Engineer: The target is a bacterial guanylate kinase: MIEKDKQSNIFIISGPSGVGKDTLMDIVAENNSDIVHIAITATTRKPRSNETNGINHYFYNEIDFKNLIDQKLLIEWAKVYDNFYGVPYSEITENLNINKKVLLRVDVQGAKRLKNIIPHSKFIFINAESEDDLILRLKKRHENSDTDIQNRINQSKSEINEADWFDYIVINYPDKIDKAVEELTKLLGLLK

The starting binder is a nanobody: QVQLQESGGGLVQPGGSLRLSCTASESISGLASMGWYRQISGKERELVARIYNRIDSKDYSDSVKGRFTITRDNTKNTVYLQMNSLKRGDTAVYYCNAILDSRGVIRNIWGQGTQVTVSS

Backbone model:
Amino acid sequence: MIEKDKQSNIFIISGPSGVGKDTLMDIVAENNSDIVHIAITATTRKPRSNETNGINHYFYNEIDFKNLIDQKLLIEWAKVYDNFYGVPYSEITENLNINKKVLLRVDVQGAKRLKNIIPHSKFIFINAESEDDLILRLKKRHENSDTDIQNRINQSKSEINEADWFDYIVINYPDKIDKAVEELTKLLGLLK
Amino acid sequence: QVQLQESGGGLVQPGGSLRLSCTASESISGLASMGWYRQISGKERELVARIYNRIDSKDYSDSVKGRFTITRDNTKNTVYLQMNSLKRGDTAVYYCNAILDSRGVIRNIWGQGTQVTVSS
């Protein structure tokens, strides 16, 4: 079990789809690569042509992923659509042991599960400036499927309703990612 | 490389007790879990007991529940299997196992085994 005092160096980052969470986290981690680690997740999804095992994800078939579950190697896991995703304990424990801050990127349901497991971690919600801003971001990312866009909008609204229980909220304003980067970096304890 | 050294096997009468020890060459707090398997002559290796380092949990096979107890001493890098109420069917070679995972790779580490014989 991860000790209470070590949990303070674990940061659970969630937020609605389309808010720019991944980009924000990548910038903060790149700027602070000597002290920040983003946990690499395990998945059963096939790698894309530009993805590398051990960088983007740890890619497994379903039998091997089930073995991770059976051997209790994942702190949390879920099935998302047709694929499994999970966070290896070793991604957290190995990096805490070398005095890094560990960031977990998860959806809101994953954050809820982690609240029960590592409740003394810091829970950070990345939000859009407004609902309209989020809708615009989602439309820019989706091509021609109105039904698919509406399903993602509805999902994002449900996720935003969960923000109240997070420890911190960071707003990613349109065209001001530098401001969000600075705010997240401060929450990690990395600015003076 | 983590290496495992078993000890404590031997000959014992039915109803007797033994304690197996497995000492790791490095700290066991970094391992995901440690456990004991056994191979009864003519059969495949089977799980006996496992203790997890990352969660407060232990697994026992049904055939040993209530008779065997697995424990850990992190200061000695050692895992113990206390075997009570031994039966002739417990006769086997007992193997220590450790699981170490890092960067997407799971490693199973095995000891050389120790013989336990339950006979009058």

How does it sit?

Analyst: Every structure and binding effect we discuss is computed, not measured. Numbering runs sequentially along each chain, and residues are the binder's unless marked as the target's.

In CDR2, Tyr52 and Ile55 rest against target Lys72, Arg54 and Ile55 meet target Tyr89, and Asn53 and Arg54 form backbone-to-backbone hydrogen bonds with target Met1. In CDR3, Asp101 and Ile106 lie against target Leu73, with Ile106 also reaching target Leu68. Asp101, Ser102 and the Gly104 backbone hydrogen-bond to the target's Ser90, Glu94 and Tyr60, respectively.

Engineer: Take tryptophan in place of both Tyr52 and Ser102, which contact the target's Lys72 and Glu94. Does that strengthen or weaken the complex?

Analyst: It is predicted to weaken it greatly. No reliable binding arrangement emerges. The bulky rings may not fit, but neither mutation can be blamed alone.

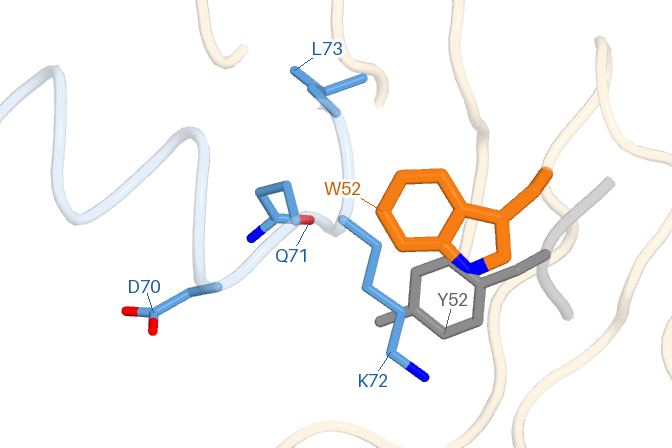
Tryptophan in place of Tyr52 near the target's Gln71 and Lys72, with the old side chain gray, the new one orange and target residues blue. In every panel, a dashed line is a polar contact in that particular model; the description keeps to bonds found in a majority of the models.

Engineer: Is leucine in place of both Ala32, which grazes target Leu73, and Ser102, bonded to target Glu94, likely to make the binder stickier?

Analyst: No, it is predicted to be far less sticky, and its placement is uncertain. Leucine's side chain cannot supply serine's hydrogen bond, and either leucine could cause crowding.

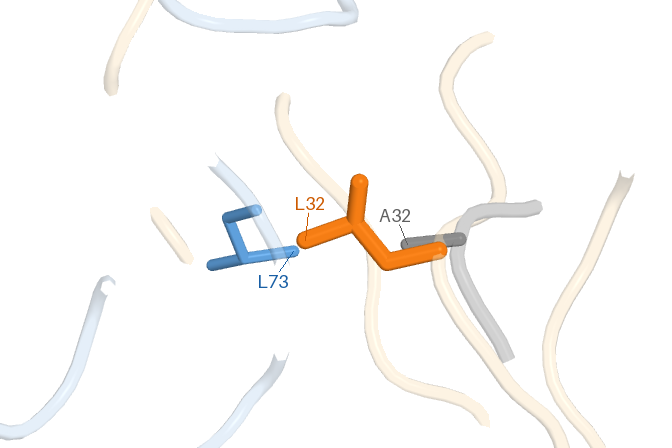
Leucine in place of Ala32 near target Leu73, overlaid on the template's pose.

Engineer: Say whether tryptophan in place of Arg54, with valine in place of Ile106, hurts or helps. The arginine touches the target's Met1 and Tyr89, the isoleucine its Leu68 and Leu73.

Analyst: It helps predicted binding, and this variant becomes the template. Trp54 keeps arginine's contacts and adds packing against the target's Ser90 and Thr93. Val106 stays on target Leu73 but leaves target Leu68. The broad indole ring plausibly covers that helical surface better, though the mutations' contributions cannot be separated.

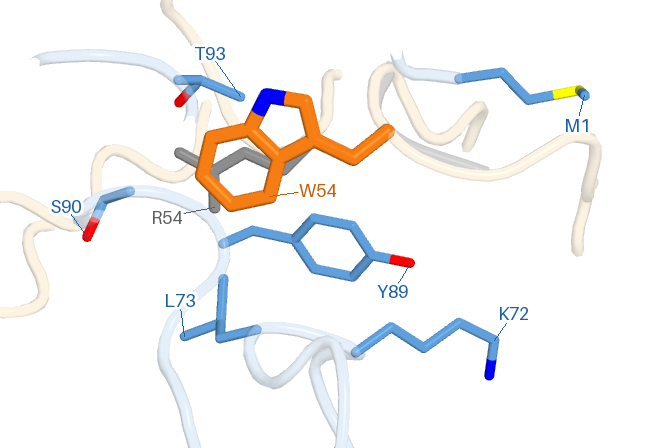
Tryptophan in place of Arg54, with the target's Met1, Tyr89, Ser90 and Thr93.

Engineer: Gain, loss or no change from threonine in place of Ser102 and isoleucine in place of Arg103? The serine bonds to target Glu94, while the arginine only brushes that residue and target Tyr58.

Analyst: A large predicted loss. Thr102 holds no lasting contact, and Ile103 lies against target Glu94, which now bonds to Ser29 and the Gly30 backbone. Asp101 shifts its packing from target Leu73 to target Ser90. Keeping a hydroxyl is apparently insufficient, perhaps because branched side chains reposition the loop.

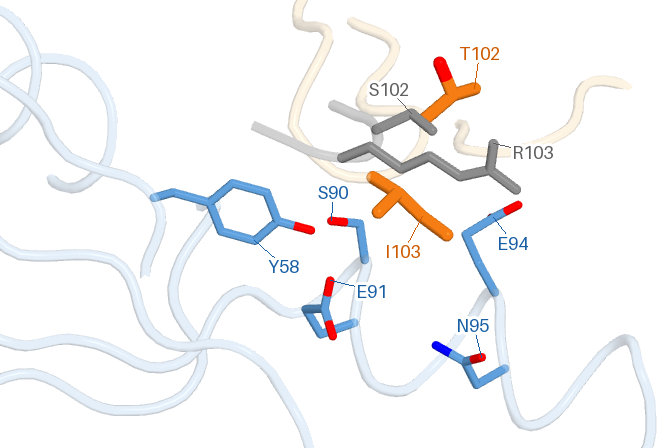
Threonine in place of Ser102 and isoleucine in place of Arg103, near the target's Tyr58, Ser90 and Glu94.

Engineer: Is it bad news to put threonine in place of Tyr52, against target Lys72, and leucine in place of Arg103, which skims the target's Tyr58 and Glu94?

Analyst: Yes, very bad news for predicted binding. No dependable pose remains. Threonine may be too short to replace the ring's packing along the lysine, though Leu103 could also contribute.

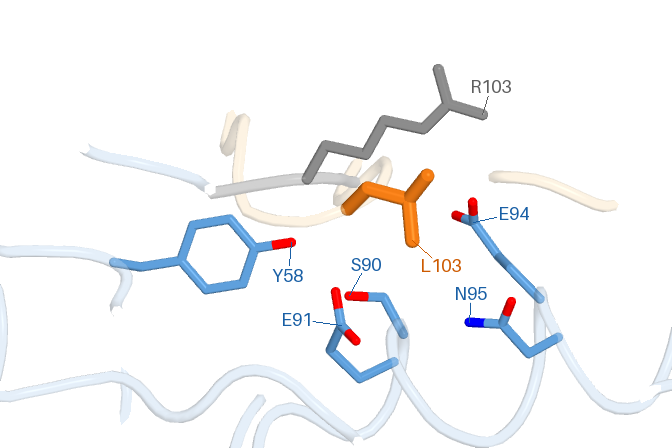
Leucine in place of Arg103, near the target's Tyr58 and Glu94.

Engineer: Ile99 rests on target Gln71, and Ser102 bonds to target Glu94. Does phenylalanine in place of Ile99, with glycine in place of Ser102, strengthen or weaken the complex?

Analyst: It weakens the modelled complex sharply. Phe99 touches the target's Asn67, Gln71 and Leu73, and Ser33 and Arg50 gain hydrogen bonds to target Gln71. But Gly102 has no steady contact, Val106 leaves target Leu73, and Asn53 and Asp101 lose their bonds to the target's Met1 and Ser90. The new contacts seem to come at the expense of more useful ones.

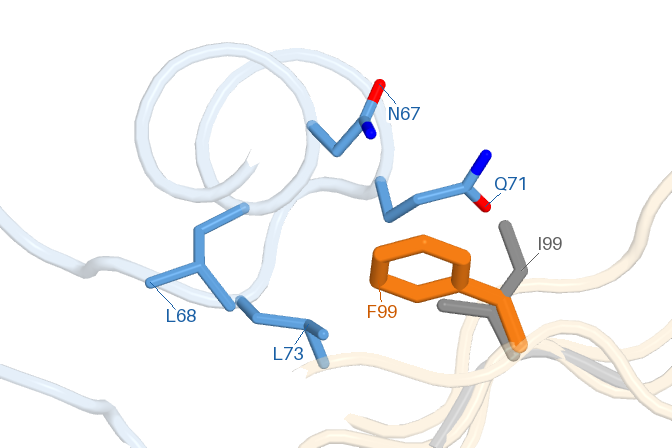
Phenylalanine in place of Ile99 near the target's Asn67, Gln71 and Leu73, with the template overlaid on the variant's pose.

Engineer: Arg103 lightly touches the target's Tyr58 and Glu94, and Gly104 bonds to target Tyr60. Is threonine in place of Arg103, with tyrosine in place of Gly104, likely to be stickier?

Analyst: No, expect it to be much less sticky, with no clear placement on the target. Glycine's small size and flexibility may be what let its backbone approach target Tyr60.

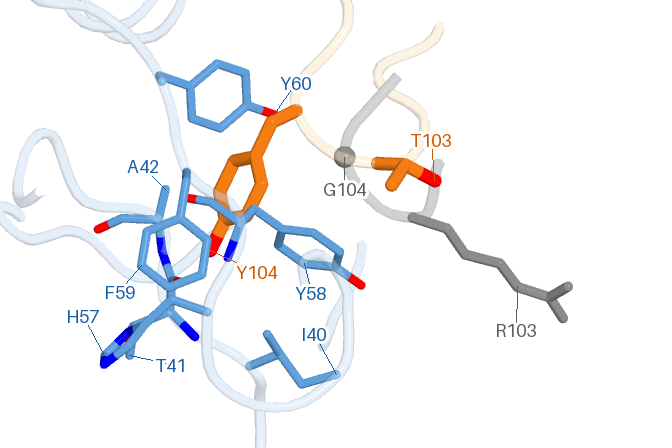
Threonine in place of Arg103 and tyrosine in place of Gly104 near the target's Tyr58 and Tyr60, overlaid on the template's pose.

Engineer: Trp54 contacts the target's Met1, Tyr89, Ser90 and Thr93, and Ile55 its Lys72 and Tyr89. Say whether aspartate in place of Trp54, with leucine in place of Ile55, hurts or helps.

Analyst: It hurts predicted binding badly, leaving the pose unresolved. A small, charged aspartate is probably a poor substitute for the ring's packing surface, and leucine may add to the cost.

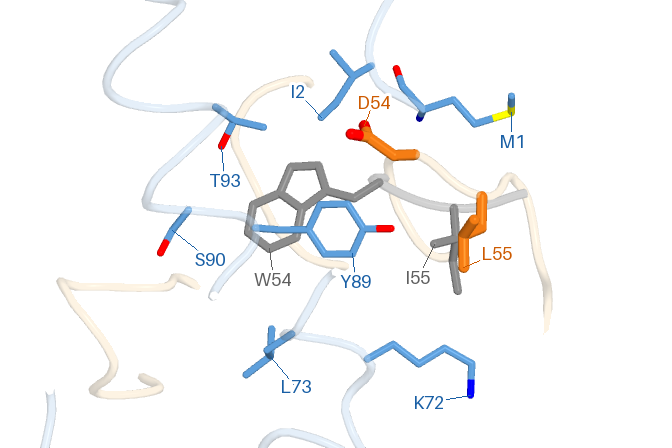
Aspartate in place of Trp54 and leucine in place of Ile55 near the target's Lys72, Tyr89 and Thr93, overlaid on the template's pose.

Engineer: Gain, loss or no change from alanine in place of Asp101 and aspartate in place of Asn108? Asp101 touches target Leu73 and bonds to target Ser90, while Asn108 has no regular partner.

Analyst: A predicted gain, so both mutations join the template. Ala101 keeps the contact with target Leu73 without the hydrogen bond, and Asp108 makes no steady contact. Removing a charge beside leucine may lower the cost of shedding water, although an indirect effect of Asp108 is possible.

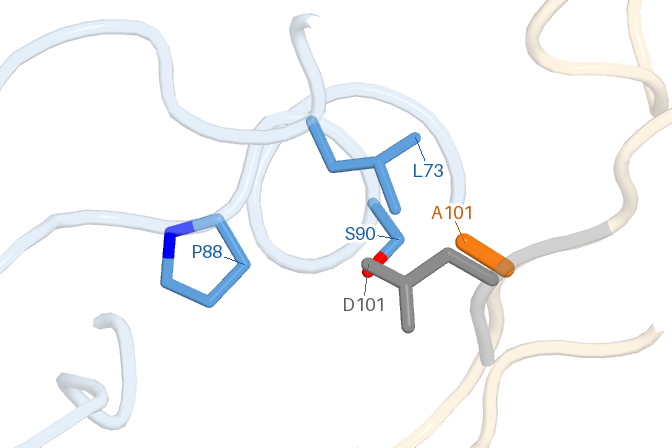
Alanine in place of Asp101, with the target's Leu73, Pro88 and Ser90.

Engineer: Is it bad news to have tryptophan in place of Tyr52, on target Lys72, and threonine in place of Asp56, which grazes target Met1?

Analyst: Yes, computed binding is far worse. Trp52 still meets target Lys72, and it also packs against target Gln71 and bonds to its backbone. Those contacts do not explain the loss.

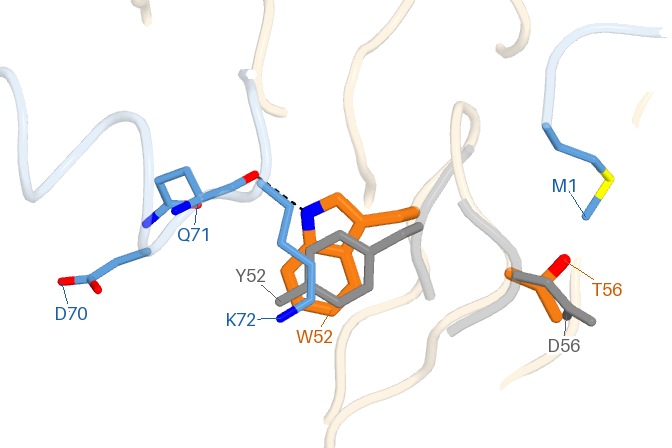
Tryptophan in place of Tyr52 and threonine in place of Asp56, near the target's Met1, Gln71 and Lys72.

Engineer: In this template Asn53 only brushes target Met1, while Ile55 lies against the target's Lys72 and Tyr89. Does aspartate in place of Asn53, with leucine in place of Ile55, strengthen or weaken the complex?

Analyst: It is predicted to weaken it severely. Both positions keep their contacts, and Asp59 even gains a salt bridge to target Lys72, so the cause is unclear. The added charge or leucine's different branching might disturb the loop.

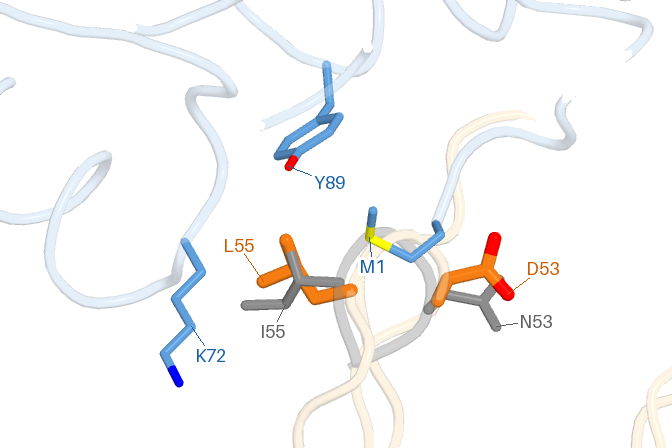
Aspartate in place of Asn53 and leucine in place of Ile55, with the target's Met1, Lys72 and Tyr89.

Engineer: Is tyrosine in place of Asn53, with glutamate in place of Asp56, likely to make the binder stickier? Both old residues scarcely reach target Met1.

Analyst: No, predicted binding is about the same, and the template stays. Glu56 now rests against target Met1, while Tyr53 only skims it. Extra contact with this chain end may be worth little.

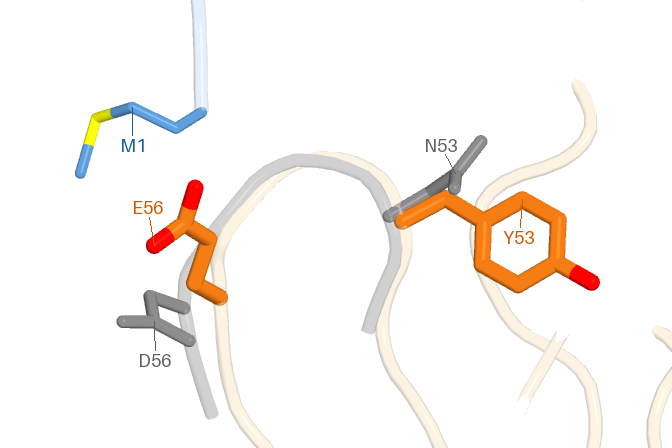
Tyrosine in place of Asn53 and glutamate in place of Asp56, beside target Met1.

Engineer: Say whether valine hurts or helps in place of both Asn53, grazing target Met1, and Ile55, against the target's Lys72 and Tyr89.

Analyst: Neither, by prediction, so the template is unchanged. Val53 makes a backbone hydrogen bond with target Met1, and Val55 keeps isoleucine's partners. Valine branches near the backbone as isoleucine does, which may suit position 55 better than leucine's shape.

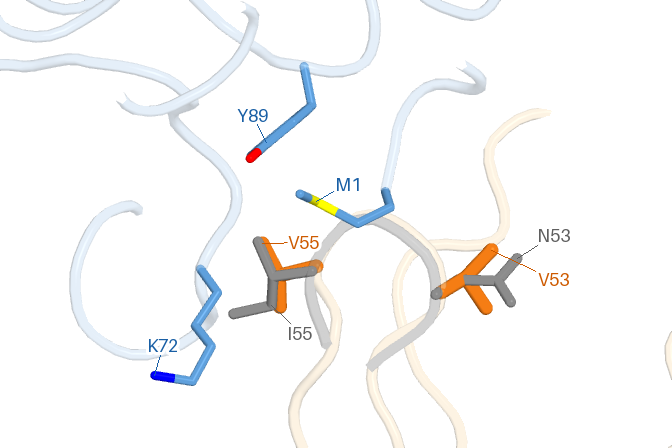
Valine in place of Asn53 and Ile55, with the target's Met1, Lys72 and Tyr89.

Engineer: Gain, loss or no change from isoleucine in place of Asn53, just touching target Met1, and arginine in place of Ser102, bonded to target Glu94?

Analyst: A large computed loss. Ile53 has no stable contact, and Arg102 merely brushes target Glu94. Despite its complementary charge, arginine may be too long to bond where serine does.

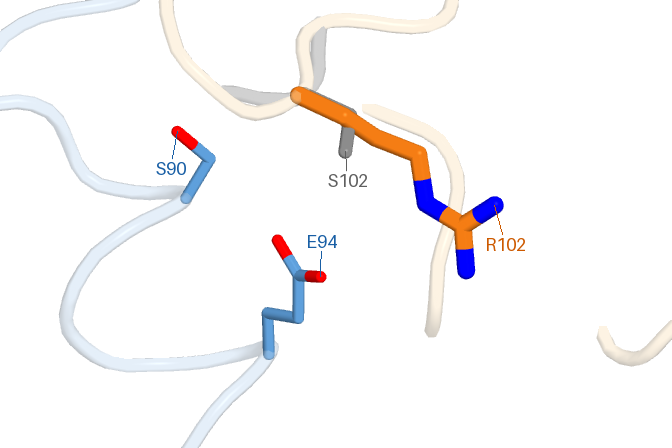
Arginine in place of Ser102, near the target's Ser90 and Glu94.

Engineer: Tyr52 leans on target Lys72, and Asp108 has no steady partner. Is aspartate in place of Tyr52, with arginine in place of Asp108, bad news?

Analyst: Yes, predicted binding falls steeply, with no trustworthy pose. A negative charge apparently cannot stand in for the ring beside that lysine, though the charge reversal at 108 could matter too.

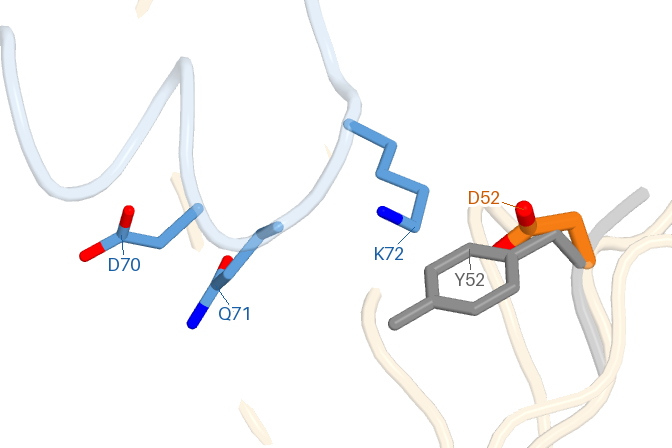
Aspartate in place of Tyr52 near the target's Asp70, Gln71 and Lys72, overlaid on the template's pose.

Engineer: Does isoleucine in place of Tyr52, on target Lys72, with serine in place of Gly104, bonded to target Tyr60, strengthen or weaken the complex?

Analyst: It is expected to weaken it greatly, and the binder's position becomes uncertain. Isoleucine lacks the flat ring, and even serine may constrain the loop at 104. Either could be responsible.

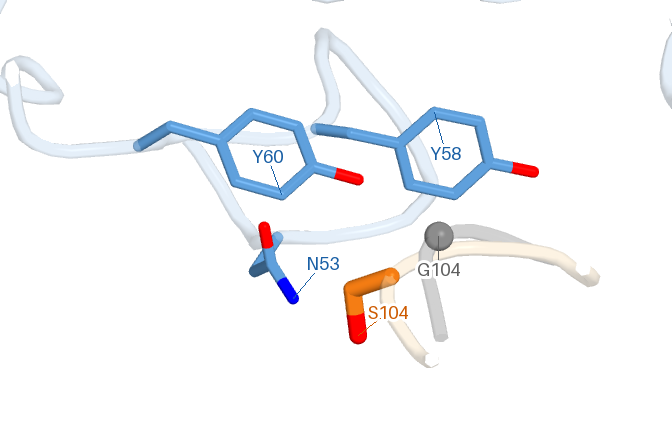
Serine in place of Gly104 near the target's Tyr58 and Tyr60, overlaid on the template's pose.

Engineer: Which design comes out best overall?

Analyst: The template carrying Trp54, Ala101, Val106 and Asp108. Its predicted binding is far better than the starting design's, and its interface is modelled with confidence. Its sequence is: QVQLQESGGGLVQPGGSLRLSCTASESISGLASMGWYRQISGKERELVARIYNWIDSKDYSDSVKGRFTITRDNTKNTVYLQMNSLKRGDTAVYYCNAILASRGVVRDIWGQGTQVTVSS

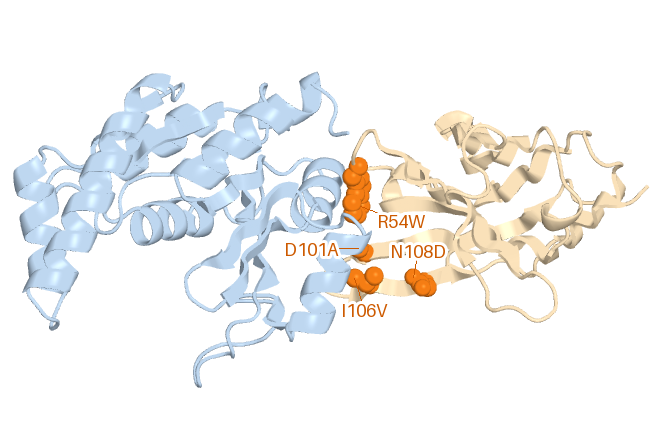
The whole final complex, with the target pale blue, the binder pale orange and side chains that differ from the start as orange spheres.

Engineer: What does this target want from a binder?

Analyst: The mutations come in pairs, so each position's preference is an inference. In CDR2, the predictions favor tyrosine at 52 against target Lys72, tryptophan at 54 across the target's Tyr89, Ser90 and Thr93, and isoleucine or valine at 55. Positions 53 and 56 tolerate some changes without evident benefit.

In CDR3, they favor compact nonpolar residues at 101 and 106 against target Leu73, with Ile99 retained on target Gln71. They also favor serine at 102 for target Glu94 and glycine at 104 for the backbone bond to target Tyr60.

They argue against replacing Tyr52, Ser102 or Gly104, since every variant that does so fares far worse, and they suggest avoiding aspartate at 54 and leucine at 55. An extra contact or an opposite charge is no guarantee of better predicted binding here.